# Reading an antibody interface on ribosomal protein eL38

The target is eL38, a protein of the large ribosomal subunit, from the fungal group Dikarya.

Target sequence: MAREITDIKQFLELTRRADVKTATVKINKKLNKAGKPFRQTKFKVRGSSSLYTLVINDAGKAKKLIQSLPPTLKVNRL

Starting antibody Fv: VH: QVQLVQSGAEVKKPGASVKVSCKAFGYTFTKHVMHWVRQAPGQGLEWVGWIYPPNGRTRYAQKFQGRVTMTRDTSISTAYMELSRLRSDDTAVYYCARLPFLAGQIDDSWGQGTMVTVSS VL: DIQMTQSPSSVSASVGDRVTIACQASQYVSSFLNWYQQRPGKAPQLLIYKASNLYSGVPSRFSGSGSGTDFTLTINSLQPEDFATYYCQQAFKFPFTFGGGTKLEIK

Co-folded model of the target and the binder:
């Protein structure tokens, strides 16, 4: 079941679960309401019964989050 | 009974390197993160870094980045911490430990500590 | 890095007293705050994990509270074996930093 997460702090707590072993990071180029391009980064982690997605629209915050992922996770970059 | 047994005390000169070992007993070595924590004489605890034994991935505190290397040998359930370019302020007891991290696994196991003395 | 500030740095107390030790994080750490006891010449031992959960085998006179940045360890009715140094540690964001310690001495 897919679940959307909006809070980075909640996402970091999910990475502590023993059943969470993989994360996928995908960067998409998008346009804001003003028509200006920005980078949207989606972080997906799979638990035993659910897929959790965090969407980060700030490239700097996304980079810091990648560096904060625990070594217990296999990180796939798309 | 979880047990972490560390190598013996070391005396080193400034500029040398030291490698401390930590052999694990009583649990599946590859299912738990191993931390390294140090304590200078009369001082508090300082987190050095950690290693995840099945994949060998590490994270180090910034202070030690570039001087510390953590490794493991899963065939003998042993973790290692090597600290290079030693200075007198690296004099400390170095602990390996299993500490709380993963949800549902409340770890608290510490090695006996390894005294590393750096003197000229 | 998240800095952990403990207060007081030392305290003198008598058997039977109640002691409160504070720990403040420089940034939000949720409830990922652990408390350790270290007796002289020994490795630290876990007392409290996730701010308020008593670790197995730890006497009920120990308790923890707090969330976010402000945390407290309380020891009710001190016993002779409680004279030790106490450390908080945040386990929210790498590196997992410790507080400076609080030394509890017999009066």

Residues are numbered sequentially along each chain, not by an antibody convention. The target site has two parts: a helix and loop from Lys9 to Ala18, and another helix and loop around Gln67 to Thr72. All structures here are computed models of the complex, and the outcomes are predictions drawn from them, not measurements. Each design is made from, and compared with, the best so far, called the baseline.

## Design 1

What follows from mutating heavy-chain alanine 103 to glutamate?

Prediction: Predicted affinity rises. This CDR-H3 residue keeps its backbone hydrogen bond with target Arg16, and now also rests against Arg17 and bonds to the Ala18 backbone. An acid plausibly suits this arginine-rich stretch, though contacts also shift elsewhere, including a new bond from light-chain Tyr28 to target Glu13. This becomes the baseline.

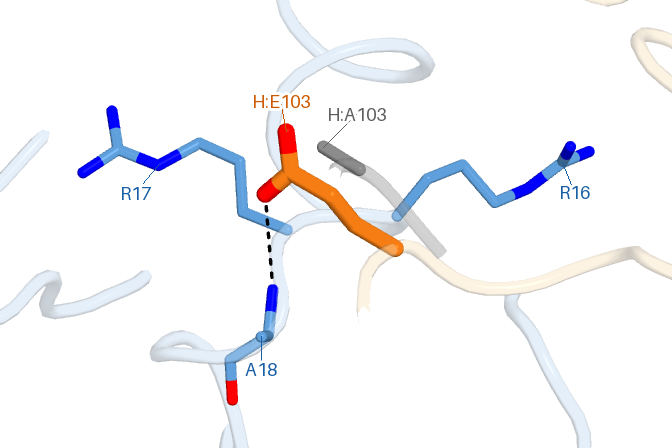
Heavy-chain alanine 103 (old, gray) to glutamate (new, orange), with target Arg16, Arg17 and Ala18 (blue). The close-ups each come from a single predicted structure, whose polar contacts are dashed; some don't hold up in repeat predictions, and the text doesn't count them.

## Design 2

What about light-chain phenylalanine 92 to glutamine, with light-chain phenylalanine 94 to alanine?

Prediction: The pair is expected to hurt. In CDR-L3, position 92 keeps its backbone bond to target Arg16 but stops packing against Lys9 and Leu12, while position 94 loses target Ser68. Lost aromatic surface is a likely cause, though neither mutation is tested alone.

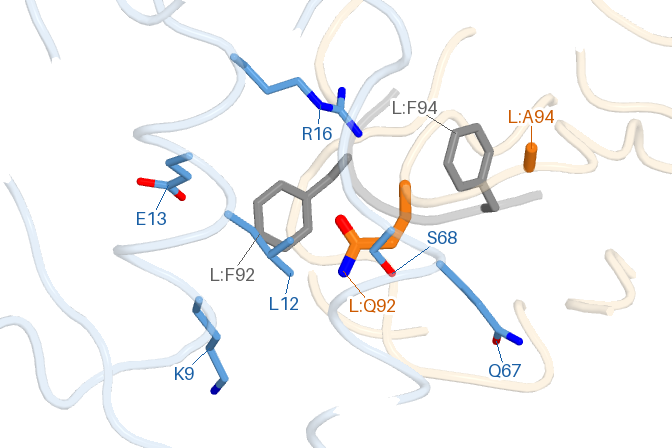
Light-chain phenylalanine 92 to glutamine and phenylalanine 94 to alanine, with target Lys9, Leu12, Arg16 and Ser68.

## Design 3

How does heavy-chain arginine 57 to tryptophan fare alongside light-chain tyrosine 28 to alanine?

Prediction: Predicted affinity falls sharply. In the baseline, Arg57 of CDR-H2 touches target Pro71 and bonds to its backbone, while Tyr28 of CDR-L1 engages target Lys9 and Glu13. The mutant cannot be placed reliably on the target, so its contacts and each mutation's share are unknown.

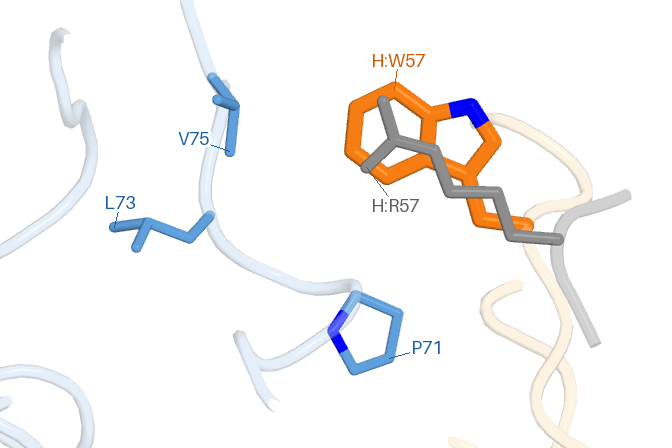
Heavy-chain arginine 57 to tryptophan, with target Pro71, Leu73 and Val75.

## Design 4

What does heavy-chain tyrosine 52 to phenylalanine do?

Prediction: Predicted affinity holds about steady. Either ring in CDR-H2 lies against target Pro71 and Thr72, suggesting that the hydroxyl adds little. The baseline keeps tyrosine.

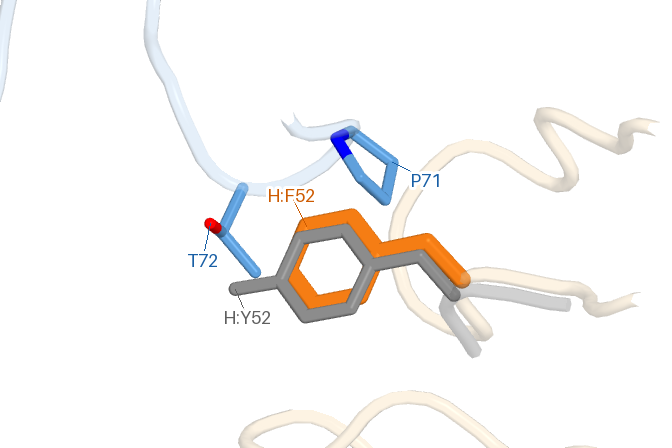
Heavy-chain tyrosine 52 to phenylalanine, with target Pro71 and Thr72.

## Design 5

What is the effect of light-chain alanine 91 to lysine?

Prediction: Predicted affinity decreases. The CDR-L3 backbone still bonds to target Arg16, so the contacts do not explain the loss. A long, positive side chain may be hard to accommodate here.

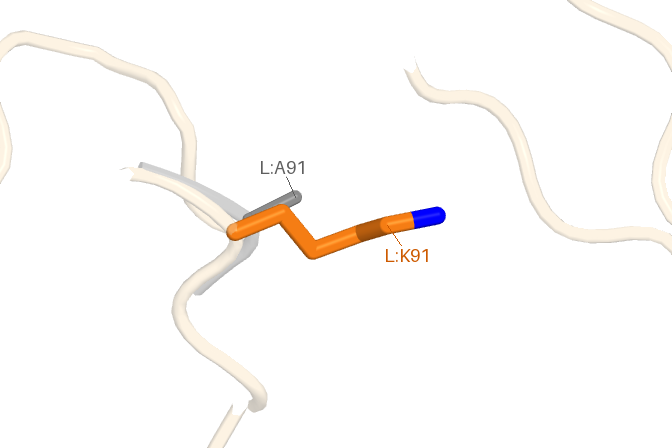
Light-chain alanine 91 to lysine, with no target residue near enough to draw.

## Design 6

What happens with heavy-chain leucine 102 to asparagine plus light-chain lysine 93 to leucine?

Prediction: Together they are expected to help. Heavy-chain Leu102 touches target Arg16, Pro70 and Thr72, whereas asparagine packs only against Arg16. Light-chain Lys93 merely grazes target Arg16, whereas leucine settles against target Lys64. Light-chain Phe94 gains a backbone bond to that lysine, and heavy-chain Arg59 loses its bond to target Gln67.

Removing a positive charge near a basic surface may contribute, but the credit cannot be divided. Both mutations enter the baseline.

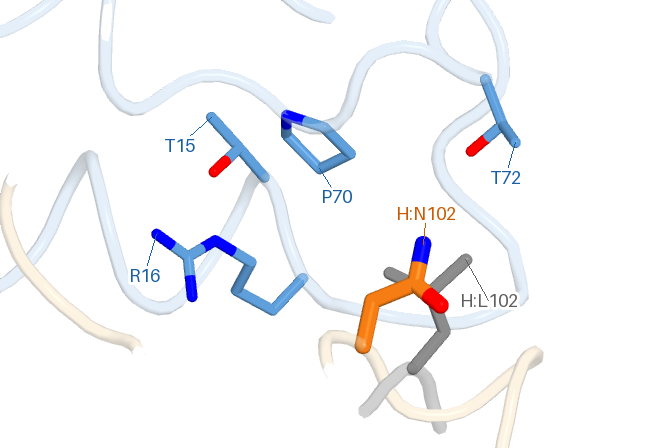
Heavy-chain leucine 102 to asparagine, with target Thr15, Arg16, Pro70 and Thr72.

## Design 7

How does heavy-chain asparagine 102 to threonine, with light-chain leucine 93 to phenylalanine, compare?

Prediction: Little change in affinity is expected. Threonine keeps target Arg16 and adds Pro70, while phenylalanine trades target Lys64 for Lys9 and Leu12. The two packing arrangements appear comparable, and the baseline stays.

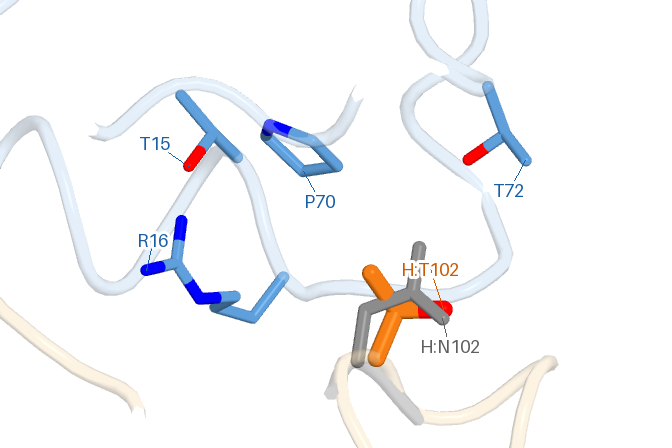
Heavy-chain asparagine 102 to threonine, with target Thr15, Arg16, Pro70 and Thr72.

## Design 8

What results from heavy-chain asparagine 102 to glycine and heavy-chain glutamate 103 to aspartate?

Prediction: Predicted affinity is about the same. Glycine scarcely reaches target Arg16. Aspartate loses the bond to target Ala18, but keeps the backbone bond with Arg16 and packs along Arg16 to Ala18. The shorter acid may suffice, or the mutations may offset each other. Neither is kept.

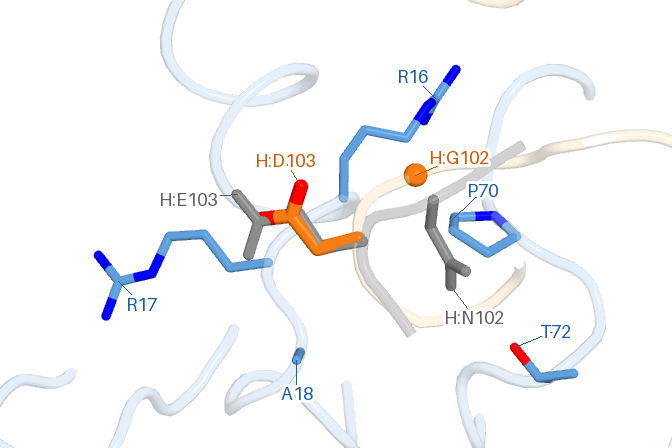
Heavy-chain asparagine 102 to glycine and glutamate 103 to aspartate, with target Arg16, Arg17 and Ala18.

## Design 9

How does light-chain tyrosine 28 to phenylalanine fare?

Prediction: Predicted affinity hardly moves. The ring still meets target Lys9, and packing against Glu13 replaces the hydrogen bond to it. That bond seems dispensable, although tyrosine stays in the baseline.

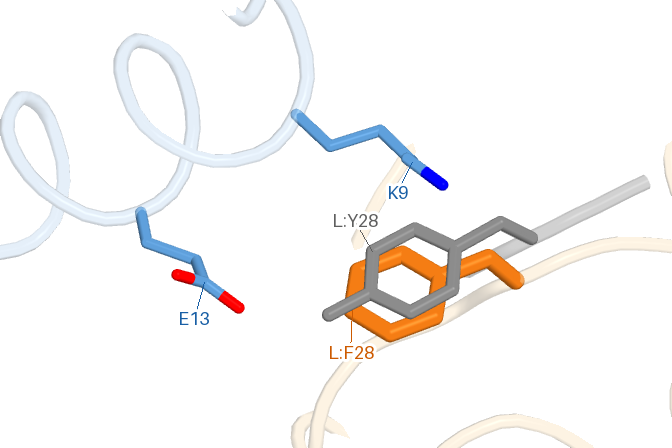
Light-chain tyrosine 28 to phenylalanine, with target Lys9 and Glu13.

## Design 10

What about light-chain leucine 93 to tyrosine?

Prediction: The mutation is expected to be roughly neutral. Packing moves from target Lys64 to Leu12. Light-chain Phe94 loses its bond to target Lys64, and light-chain Phe32 its contact with target Glu13. The new packing may compensate. Leucine is retained.

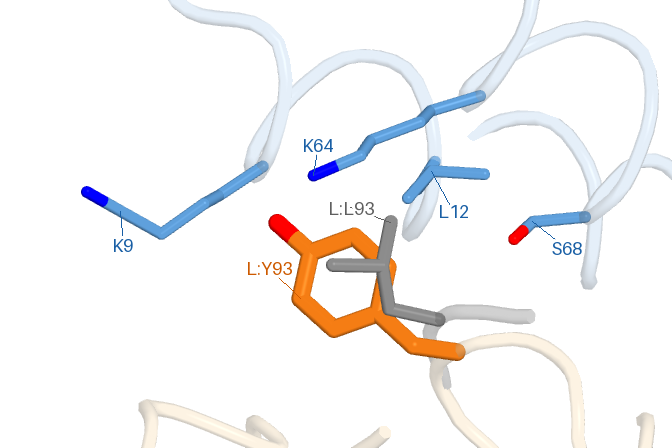
Light-chain leucine 93 to tyrosine, with target Lys9, Leu12, Lys64 and Ser68.

## Design 11

What follows from light-chain phenylalanine 94 to tryptophan?

Prediction: Predicted affinity increases. Phenylalanine lies against target Gln67 and Ser68, and its backbone bonds to Lys64 and Ser68. Tryptophan, whose ring has an NH donor, instead bonds to the Gln67 backbone. Heavy-chain Phe101 gains a backbone bond to target Arg16.

Several other contacts disappear, including light-chain Leu93 with target Lys64 and the bond from heavy-chain Glu103 to target Ala18. The new bonds may favor a better overall fit, but the contacts explain the gain only partly. Tryptophan joins the baseline.

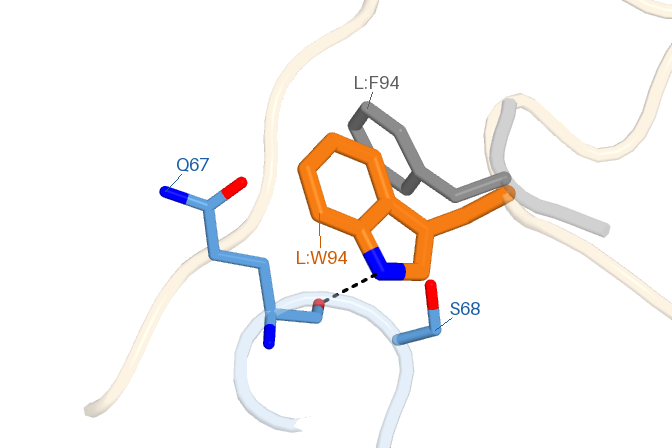
Light-chain phenylalanine 94 to tryptophan, the old binder overlaid on the new pose, with target Gln67 and Ser68.

## Design 12

What does heavy-chain tyrosine 52 to asparagine do?

Prediction: Predicted affinity falls. Asparagine still touches target Pro71 and adds a bond to its backbone, but loses Thr72. A hydrogen bond apparently cannot replace an aromatic face against proline.

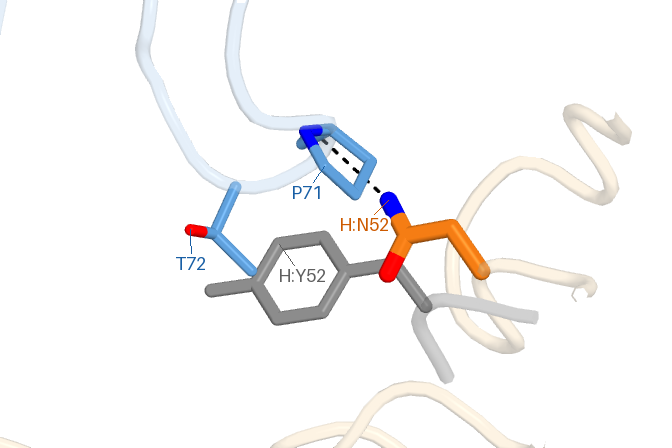
Heavy-chain tyrosine 52 to asparagine, with target Pro71 and Thr72.

## Design 13

How does heavy-chain tyrosine 52 to isoleucine compare?

Prediction: This is expected to hurt badly. Isoleucine keeps target Pro71 but loses Thr72. Since phenylalanine is tolerated in Design 4, the position probably needs a flat ring, not simply a hydrophobic group.

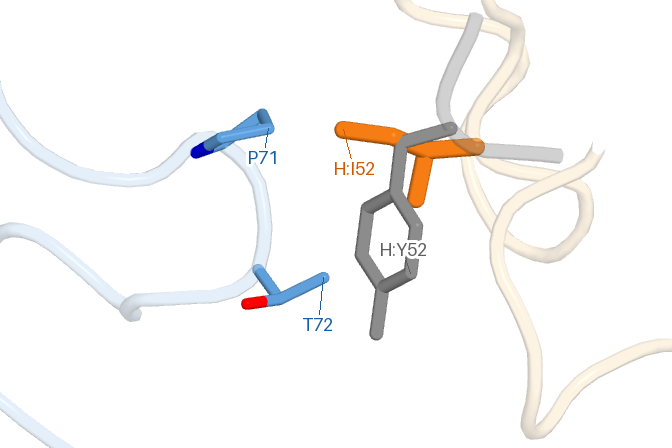
Heavy-chain tyrosine 52 to isoleucine, with target Pro71 and Thr72.

## Design 14

What happens when heavy-chain tyrosine 52 to asparagine accompanies light-chain phenylalanine 32 to methionine?

Prediction: Predicted affinity decreases steeply. Asparagine bonds to target Pro71 and here touches both Pro71 and Thr72. Methionine in CDR-L1 preserves contact with target Glu13 and Arg16, and hydrogen bonds appear elsewhere, so the contacts leave the loss unexplained. Comparison with Design 12 suggests that replacing the second ring adds a cost.

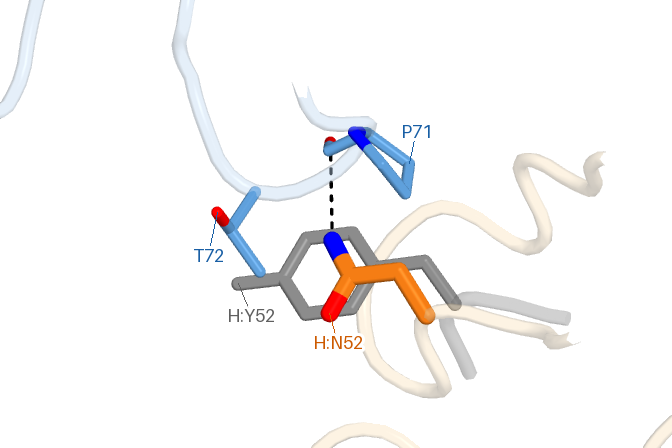
Heavy-chain tyrosine 52 to asparagine, beside target Pro71 and Thr72.

## Design 15

What results from heavy-chain phenylalanine 101 to arginine with heavy-chain glutamate 103 to valine?

Prediction: There is a large fall in predicted affinity. In the baseline, the phenylalanine spans target Arg16, Pro70 and Pro71, and the glutamate lies along Arg16 to Ala18. The mutant gives no trustworthy pose. Adding a positive charge while removing an acid plausibly disfavors this basic patch.

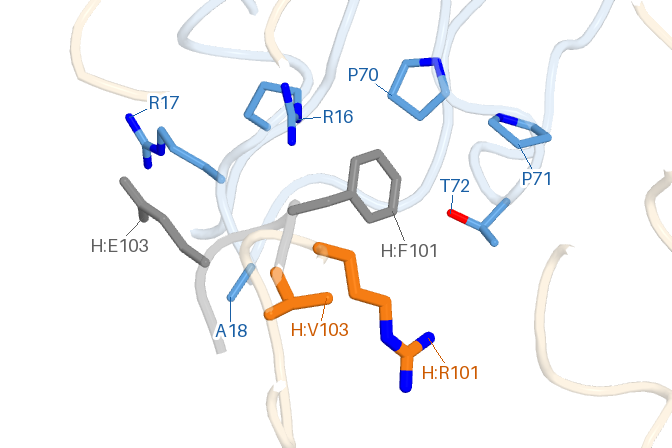
Heavy-chain phenylalanine 101 to arginine and glutamate 103 to valine, with target Arg16 to Ala18 and Pro70 to Thr72.

## Design 16

What about heavy-chain arginine 59 to glutamate with heavy-chain phenylalanine 101 to arginine?

Prediction: Predicted affinity falls sharply. Either residue at position 59 in CDR-H2 only brushes target Gln67. Heavy-chain Arg101 bonds to the target Ser68 backbone, but loses both prolines and brings its charge close to target Arg16. Heavy-chain Asn102 also loses its packing with target Arg16 and its bond to Thr72. Position 101 is the likelier cause, though it is never mutated alone.

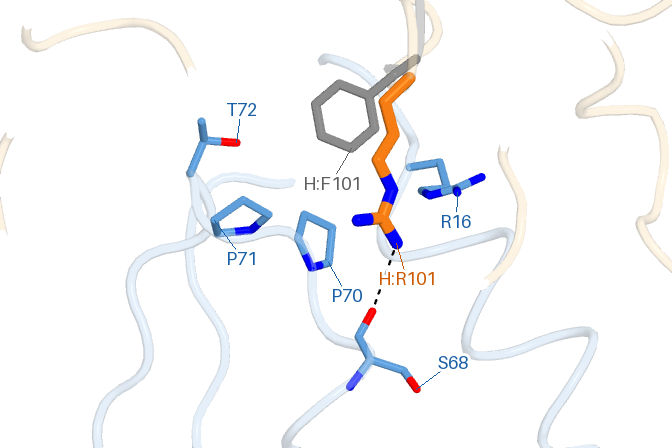
Heavy-chain phenylalanine 101 to arginine, with target Arg16, Ser68, Pro70 and Pro71.

## What the target wants

Design 11 is the best overall, with predicted affinity far above the start and a confidently modeled interface. It carries heavy-chain leucine 102 to asparagine and alanine 103 to glutamate, plus light-chain lysine 93 to leucine and phenylalanine 94 to tryptophan.

Final sequence: VH: QVQLVQSGAEVKKPGASVKVSCKAFGYTFTKHVMHWVRQAPGQGLEWVGWIYPPNGRTRYAQKFQGRVTMTRDTSISTAYMELSRLRSDDTAVYYCARLPFNEGQIDDSWGQGTMVTVSS VL: DIQMTQSPSSVSASVGDRVTIACQASQYVSSFLNWYQQRPGKAPQLLIYKASNLYSGVPSRFSGSGSGTDFTLTINSLQPEDFATYYCQQAFLWPFTFGGGTKLEIK

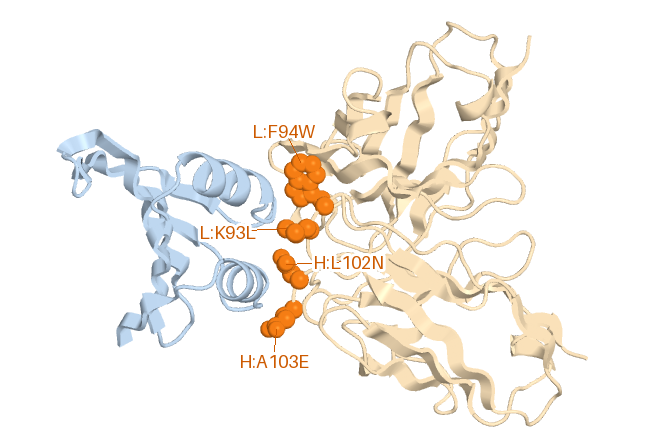
The final complex, with the target pale blue, the binder pale orange and side chains that differ from the start as orange spheres.

On the heavy chain, the predictions favor an aromatic ring at 52 against target Pro71 and Thr72, and an acid at 103 beside target Arg16 to Ala18. Paired mutations also support phenylalanine at 101, bridging target Arg16 and the prolines. Position 102 appears to accept small or polar residues.

On the light chain, they favor tryptophan at 94, bonding to the target Gln67 backbone, and alanine over lysine at 91, whose backbone holds target Arg16. Rings at 28, 32 and 92 cover the target helix from Lys9 to Arg16 and seem worth keeping, though each is removed only alongside another mutation. Position 93 accepts several large, uncharged side chains.

The predictions disfavor adding positive charge around target Arg16 and replacing interface rings with nonaromatic side chains, even when the replacement offers a new hydrogen bond.